# Fitting a helical minibinder to ribosomal protein S9

The site on 30S ribosomal protein S9 from the Parcubacteria group posed a mixed chemical problem. Tryptophan, proline and isoleucine offered nonpolar surface, but they lay among threonines, arginines and backbone groups that are costly to bury without polar partners.

Target sequence: MPRAKAKTPKKKKVEEKKEPLAPARYIEAVGRRKTAVARVRLYPGSAGVSVNERTIETYFPWLTLQETALAPLKRAAQDAKYKITAKISGGGIRAQAEALRLGISRALVKERAELRPVLKKLDFLK

Starting binder, 66 residues: SKEERIKALAKEYANKGKDLSERLAERLKKAGDGEVPVDPEYIEINEEMDKQNREYMRKLDKIEAE

All structures, and all judgments of whether a change helped or hurt binding, were computed rather than measured. Each variant was built on the best design so far, called the reference, and its substitutions were carried forward only if it improved on that design. Residues belong to the binder unless marked as the target's.

## The two helical faces

The first variant was D50->E + Y56->D + M57->I + E64->D, all in helix 2. D50 and Y56 had hydrogen-bonded to the backbones of target I93 and T58, respectively, M57 had rested on target Y59, and E64 had paired with target R54. There was reason to expect much weaker binding. No reliable binding arrangement emerged, so no single substitution could be blamed.

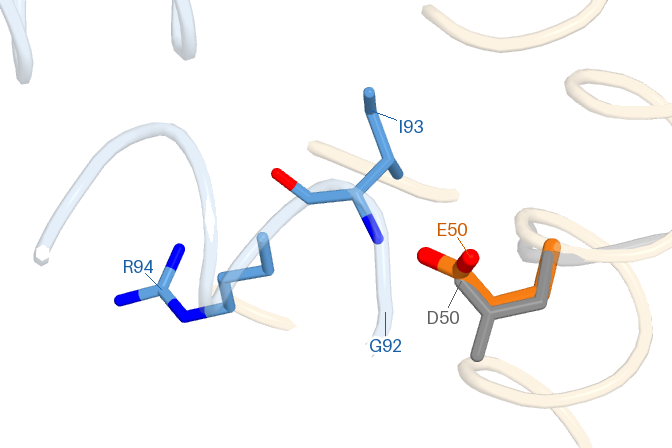
D50->E overlaid on the reference pose near target G92, I93 and R94, with the old side chain gray, the new one orange and target residues blue. The close-ups each come from a single predicted structure, whose polar contacts are dashed; the text goes by what most predictions agree on, which may be fewer bonds.

In A14->I + L28->F + Y56->H + D61->E, A14 had grazed target P61 and W62, and L28 target R94. Y56 had covered target T58 and P61, while D61 had formed a salt bridge with target R54. These substitutions greatly reduced predicted affinity. The binder could not be placed with confidence, leaving the cause unresolved.

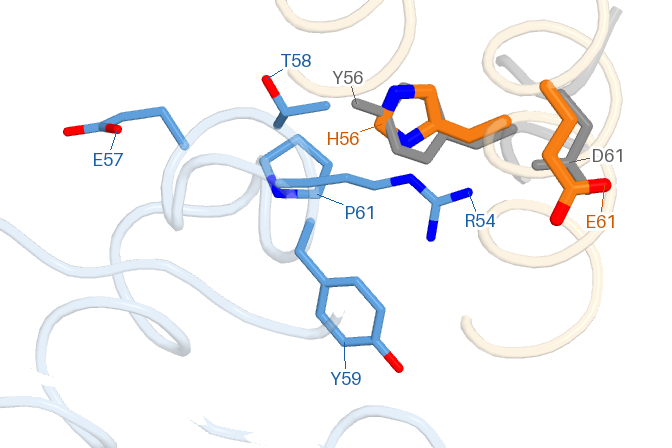
Y56->H + D61->E beside target R54, T58 and P61.

G17->I added a side chain where helix 1 had only brushed target W62. With this modification, predicted affinity fell. I17 packed against the tryptophan, but M49 lost target I93, suggesting that the added bulk displaced the binder.

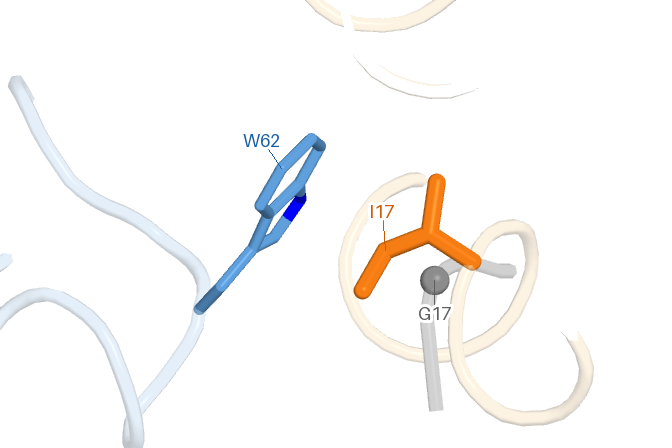
G17->I beside target W62.

G17->Y + M57->I changed the same glycine and the methionine lying on target Y59. Compared with the reference, the pair was predicted to reduce affinity sharply. Y17 met target W62, I57 merely skimmed target R54, and M49 again lost target I93. Crowding and lost packing probably both contributed.

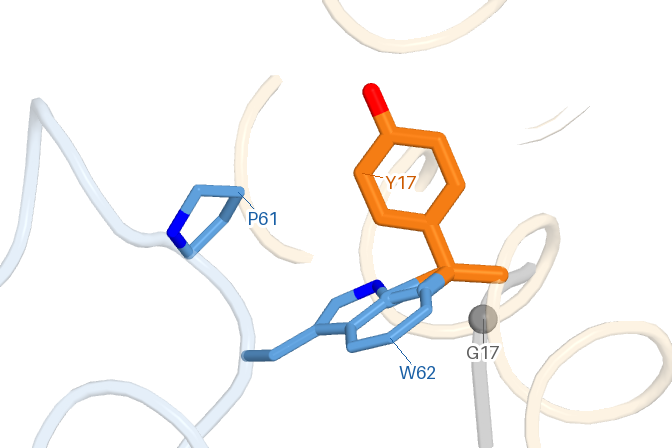
G17->Y beside target P61 and W62.

## Around the target's proline and arginines

A10->V + Y13->F altered helix 1, where A10 had scarcely reached target E57 and P61, and the Y13 backbone had hydrogen-bonded to target W62. There was reason to expect stronger binding, and the variant became the reference. V10 packed against target P61, F13 kept the backbone bond, and the S21 backbone gained one to target T64. Valine plausibly covered the nonpolar proline ring better, although neither substitution was tested alone.

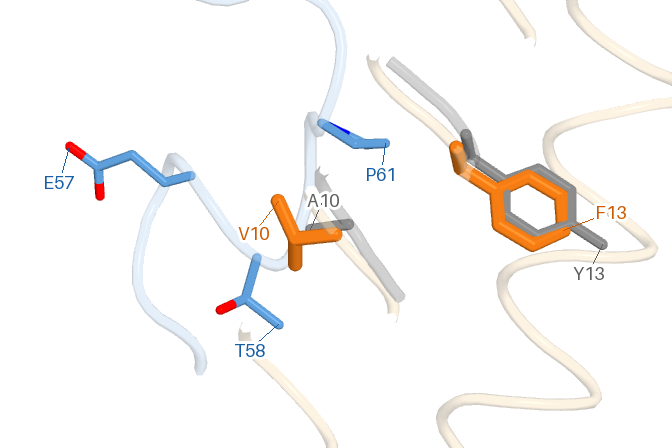
A10->V + Y13->F beside target E57, T58 and P61.

F13->M + E64->I replaced the residue bonded through its backbone to target W62 and an acid paired with target R54. The substitutions greatly reduced modelled affinity. M13 touched target P61 but lacked the backbone bond, and I64 hardly reached the arginine. Either lost polar interaction could have mattered.

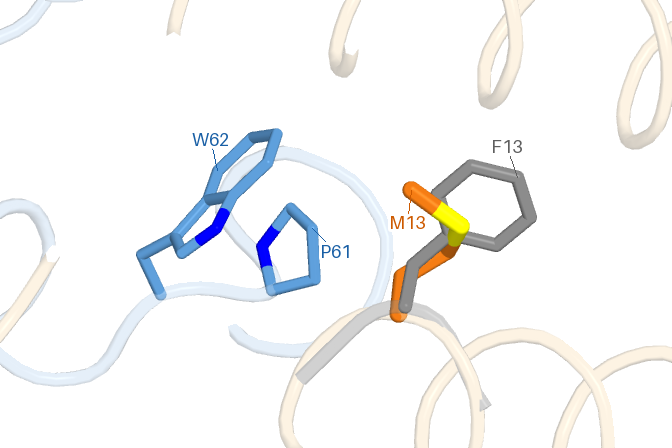
F13->M beside target P61 and W62.

L60->M exchanged a helix 2 leucine lying against target R54 and T58. Through this change predicted affinity held about steady, and the reference stayed. M60 retained only the threonine contact, while packing elsewhere showed gains and losses that may have balanced.

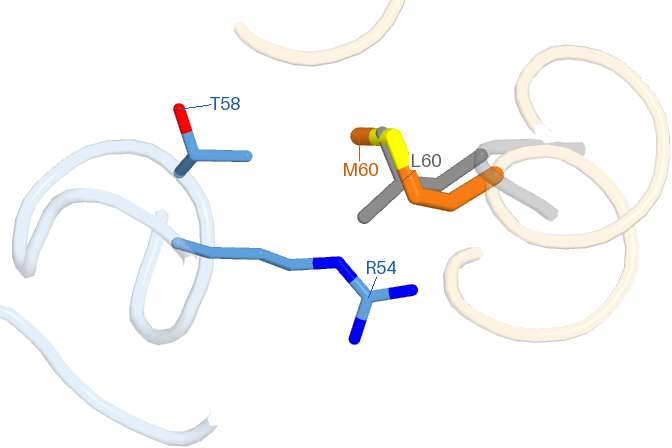
L60->M beside target R54 and T58.

Next came G17->L + Y42->E + D50->M + N53->Y. G17 and Y42 had lightly touched target W62 and R94, respectively, D50 had bonded to the backbone of target I93, and N53 had nestled against target W62 and I93. Relative to the reference, affinity was predicted to drop steeply. No dependable complex was obtained, though crowding around the tryptophan was one possible cause.

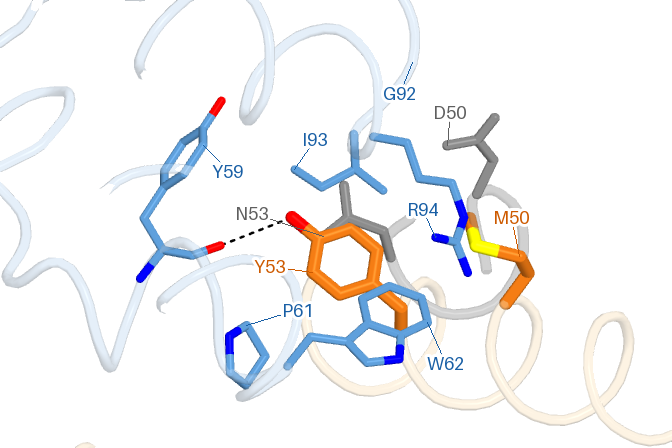
N53->Y + D50->M beside target W62, G92 and I93.

In A25->Q + Y42->E + Y56->W + M57->K, A25 and Y42 had grazed target T64 and R94, respectively, Y56 had covered target T58 and P61, and M57 target Y59. Weaker binding was expected. E42 formed a salt bridge with target R94, K57 bonded to the backbone of target Y59, and W56 kept the tyrosine's contacts. However, V10, F13 and S21 each lost an interaction, so gains on helix 2 apparently came at the expense of helix 1.

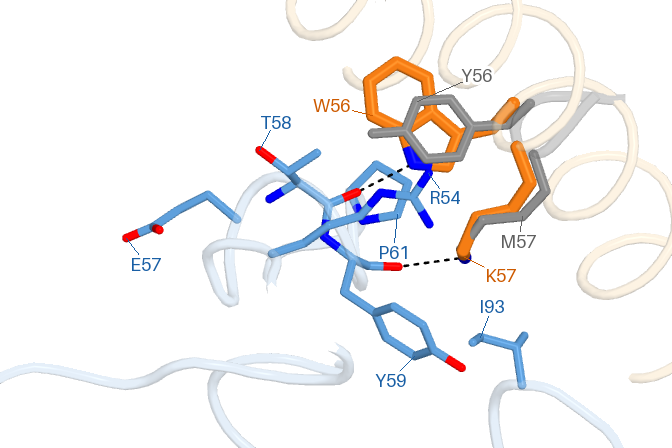
Y56->W + M57->K beside target T58, Y59 and P61.

Y56->V changed only the tyrosine that lay on target T58 and P61 and bonded to that threonine's backbone. The substitution greatly reduced predicted affinity. V56 made just a glancing contact with target P61, and M49 lost target L65 and I93. Valine presumably lacked both the ring's reach and its hydrogen-bonding group.

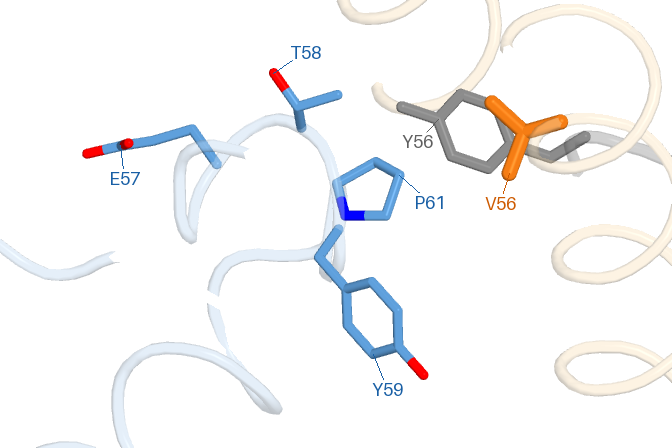
Y56->V beside target T58, Y59 and P61.

## Target T64 and the surface from W62 to R94

S21->D replaced a helix 1 serine that bonded to target T64 through both side chain and backbone. With the binder so modified, predicted affinity rose, and this variant became the reference. D21 kept those bonds, added one to the threonine's backbone, and packed against target W62 and T64. The threonine lay near the start of a helix, where exposed backbone NH groups probably suited a carboxylate.

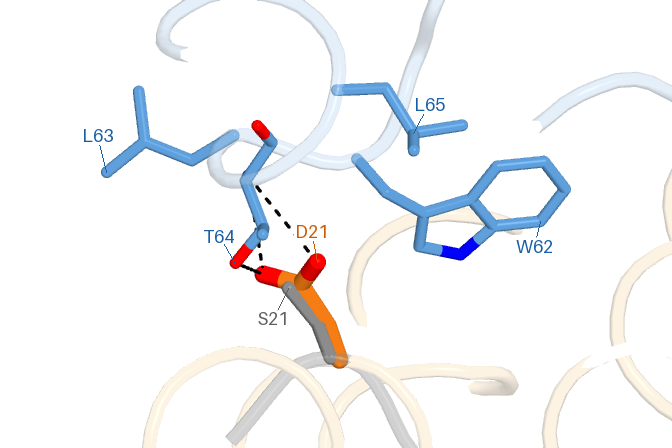
S21->D beside target W62, L63, T64 and L65.

D33->G + N46->L + Q52->L + R54->E spanned the loop and helix 2. D33 had brushed target D123, N46 had brushed target R94, Q52 had rested on target W62, and the binder's own R54 had lacked a steady target partner. The combination was predicted to enhance affinity over the reference, which it replaced. L46 packed against target R94 and L52 against target W62, while G33 and E54 added no contacts. Better nonpolar packing was a plausible explanation, but no substitution was isolated.

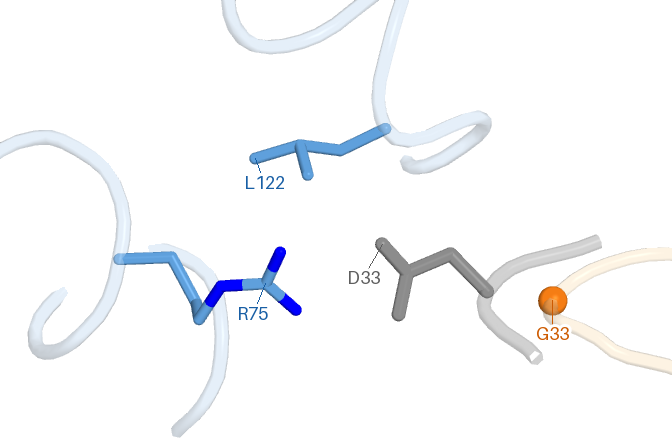
D33->G with target R75 and L122.

In V10->T + D21->S + D50->Q + Y56->V, V10 had packed against target T58 and P61. The other three had all bonded to target backbone: D21 at target L63 and T64, D50 at target I93, and Y56 at target T58. There was reason to expect far weaker binding. No credible placement was found, but the result agreed with that of Y56->V alone.

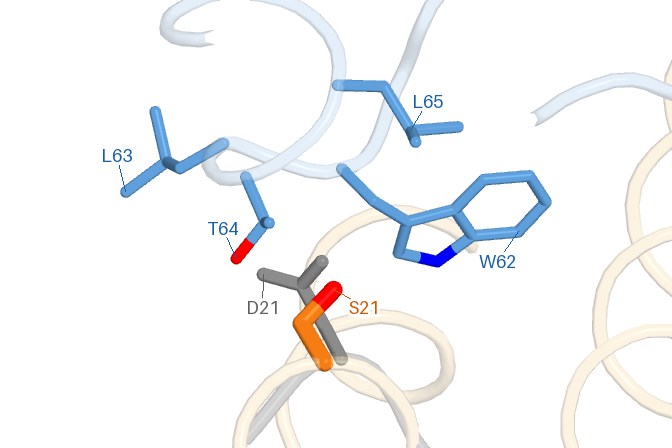
D21->S overlaid on the reference pose near target W62, L63 and T64.

L28->Q + M49->Y + N53->L + D61->W involved the L28 contact with target R94, the packing of M49 and N53 against target W62 and I93, and the D61 salt bridge to target R54. The substitutions severely reduced computed affinity. Without a trustworthy structure, crowding and lost charge pairing remained conjectures.

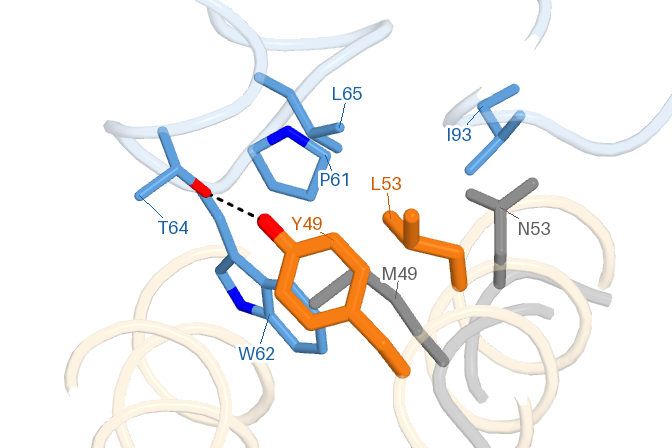
M49->Y + N53->L beside target W62, L65 and I93.

In D21->A + A25->L + G33->D + L52->Q, D21 and A25 had both engaged target T64, G33 had skimmed target D123, and L52 had lain on target W62. Through these changes predicted affinity fell sharply. A21 scarcely reached the threonine and L25 had no steady contact, whereas D33 and Q52 kept their predecessors' partners. Loss of the D21 hydrogen bonds was a likely contributor.

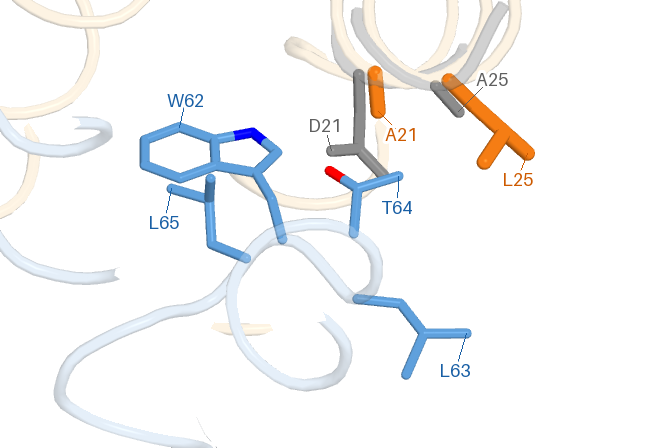
D21->A + A25->L beside target W62, L63 and T64.

V10->A + D21->S + Y42->F + D61->Q altered packing against target T58 and P61, bonds to target L63 and T64, a faint contact with target R94, and a salt bridge to target R54, respectively. Compared with the reference, it was predicted to reduce affinity. A10 and Q61 made only marginal contacts, F42 made no steady one, and S21 still bonded to target T64 but not to target backbone. Several losses probably added up.

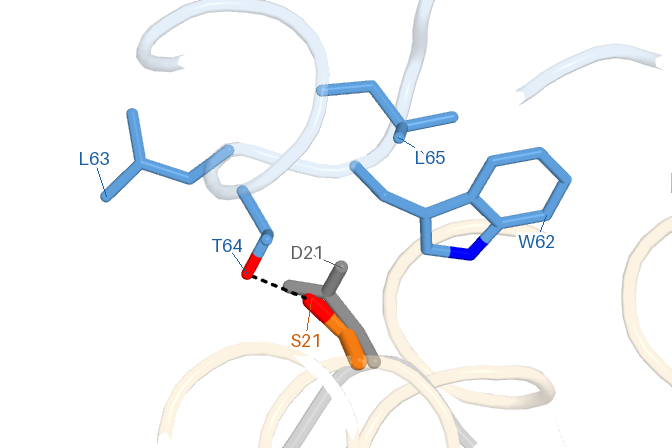
D21->S beside target W62, L63, T64 and L65.

## The whole interface

The best design carried A10->V + Y13->F + S21->D + D33->G + N46->L + Q52->L + R54->E. Its interface was modelled confidently, and it was predicted to bind far better than the starting binder.

Final sequence: SKEERIKALVKEFANKGKDLDERLAERLKKAGGGEVPVDPEYIEILEEMDKLNEEYMRKLDKIEAE

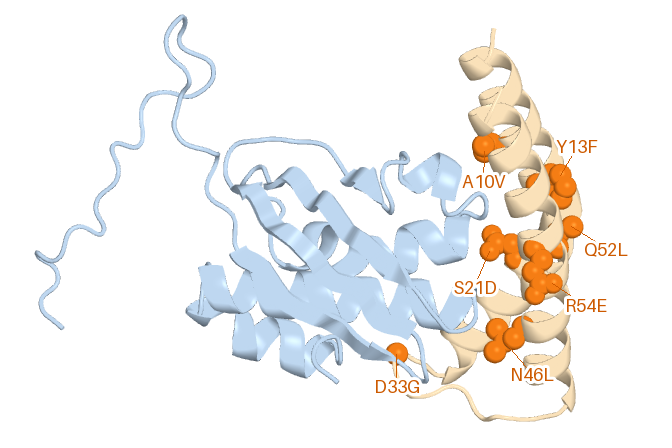
The final complex, with the target pale blue, the binder pale orange and side chains that differ from the start as orange spheres.

The predictions favored polar side chains that reached the target's backbone: aspartate at binder position 21 for target L63 and T64, and tyrosine at 56 for target T58. Single substitutions supported both choices. On less direct evidence, they favored D50 at the backbone of target I93, V10 over target P61, M49, L52 and N53 around target W62, M57 on target Y59, L46 along target R94, and the acids D61 and E64 facing target R54. Position 60 accepted either leucine or methionine. The predictions disfavored bulk at G17, a short side chain at 56, and combinations that removed the salt bridges to target R54 or gained contacts on one helix while loosening the other.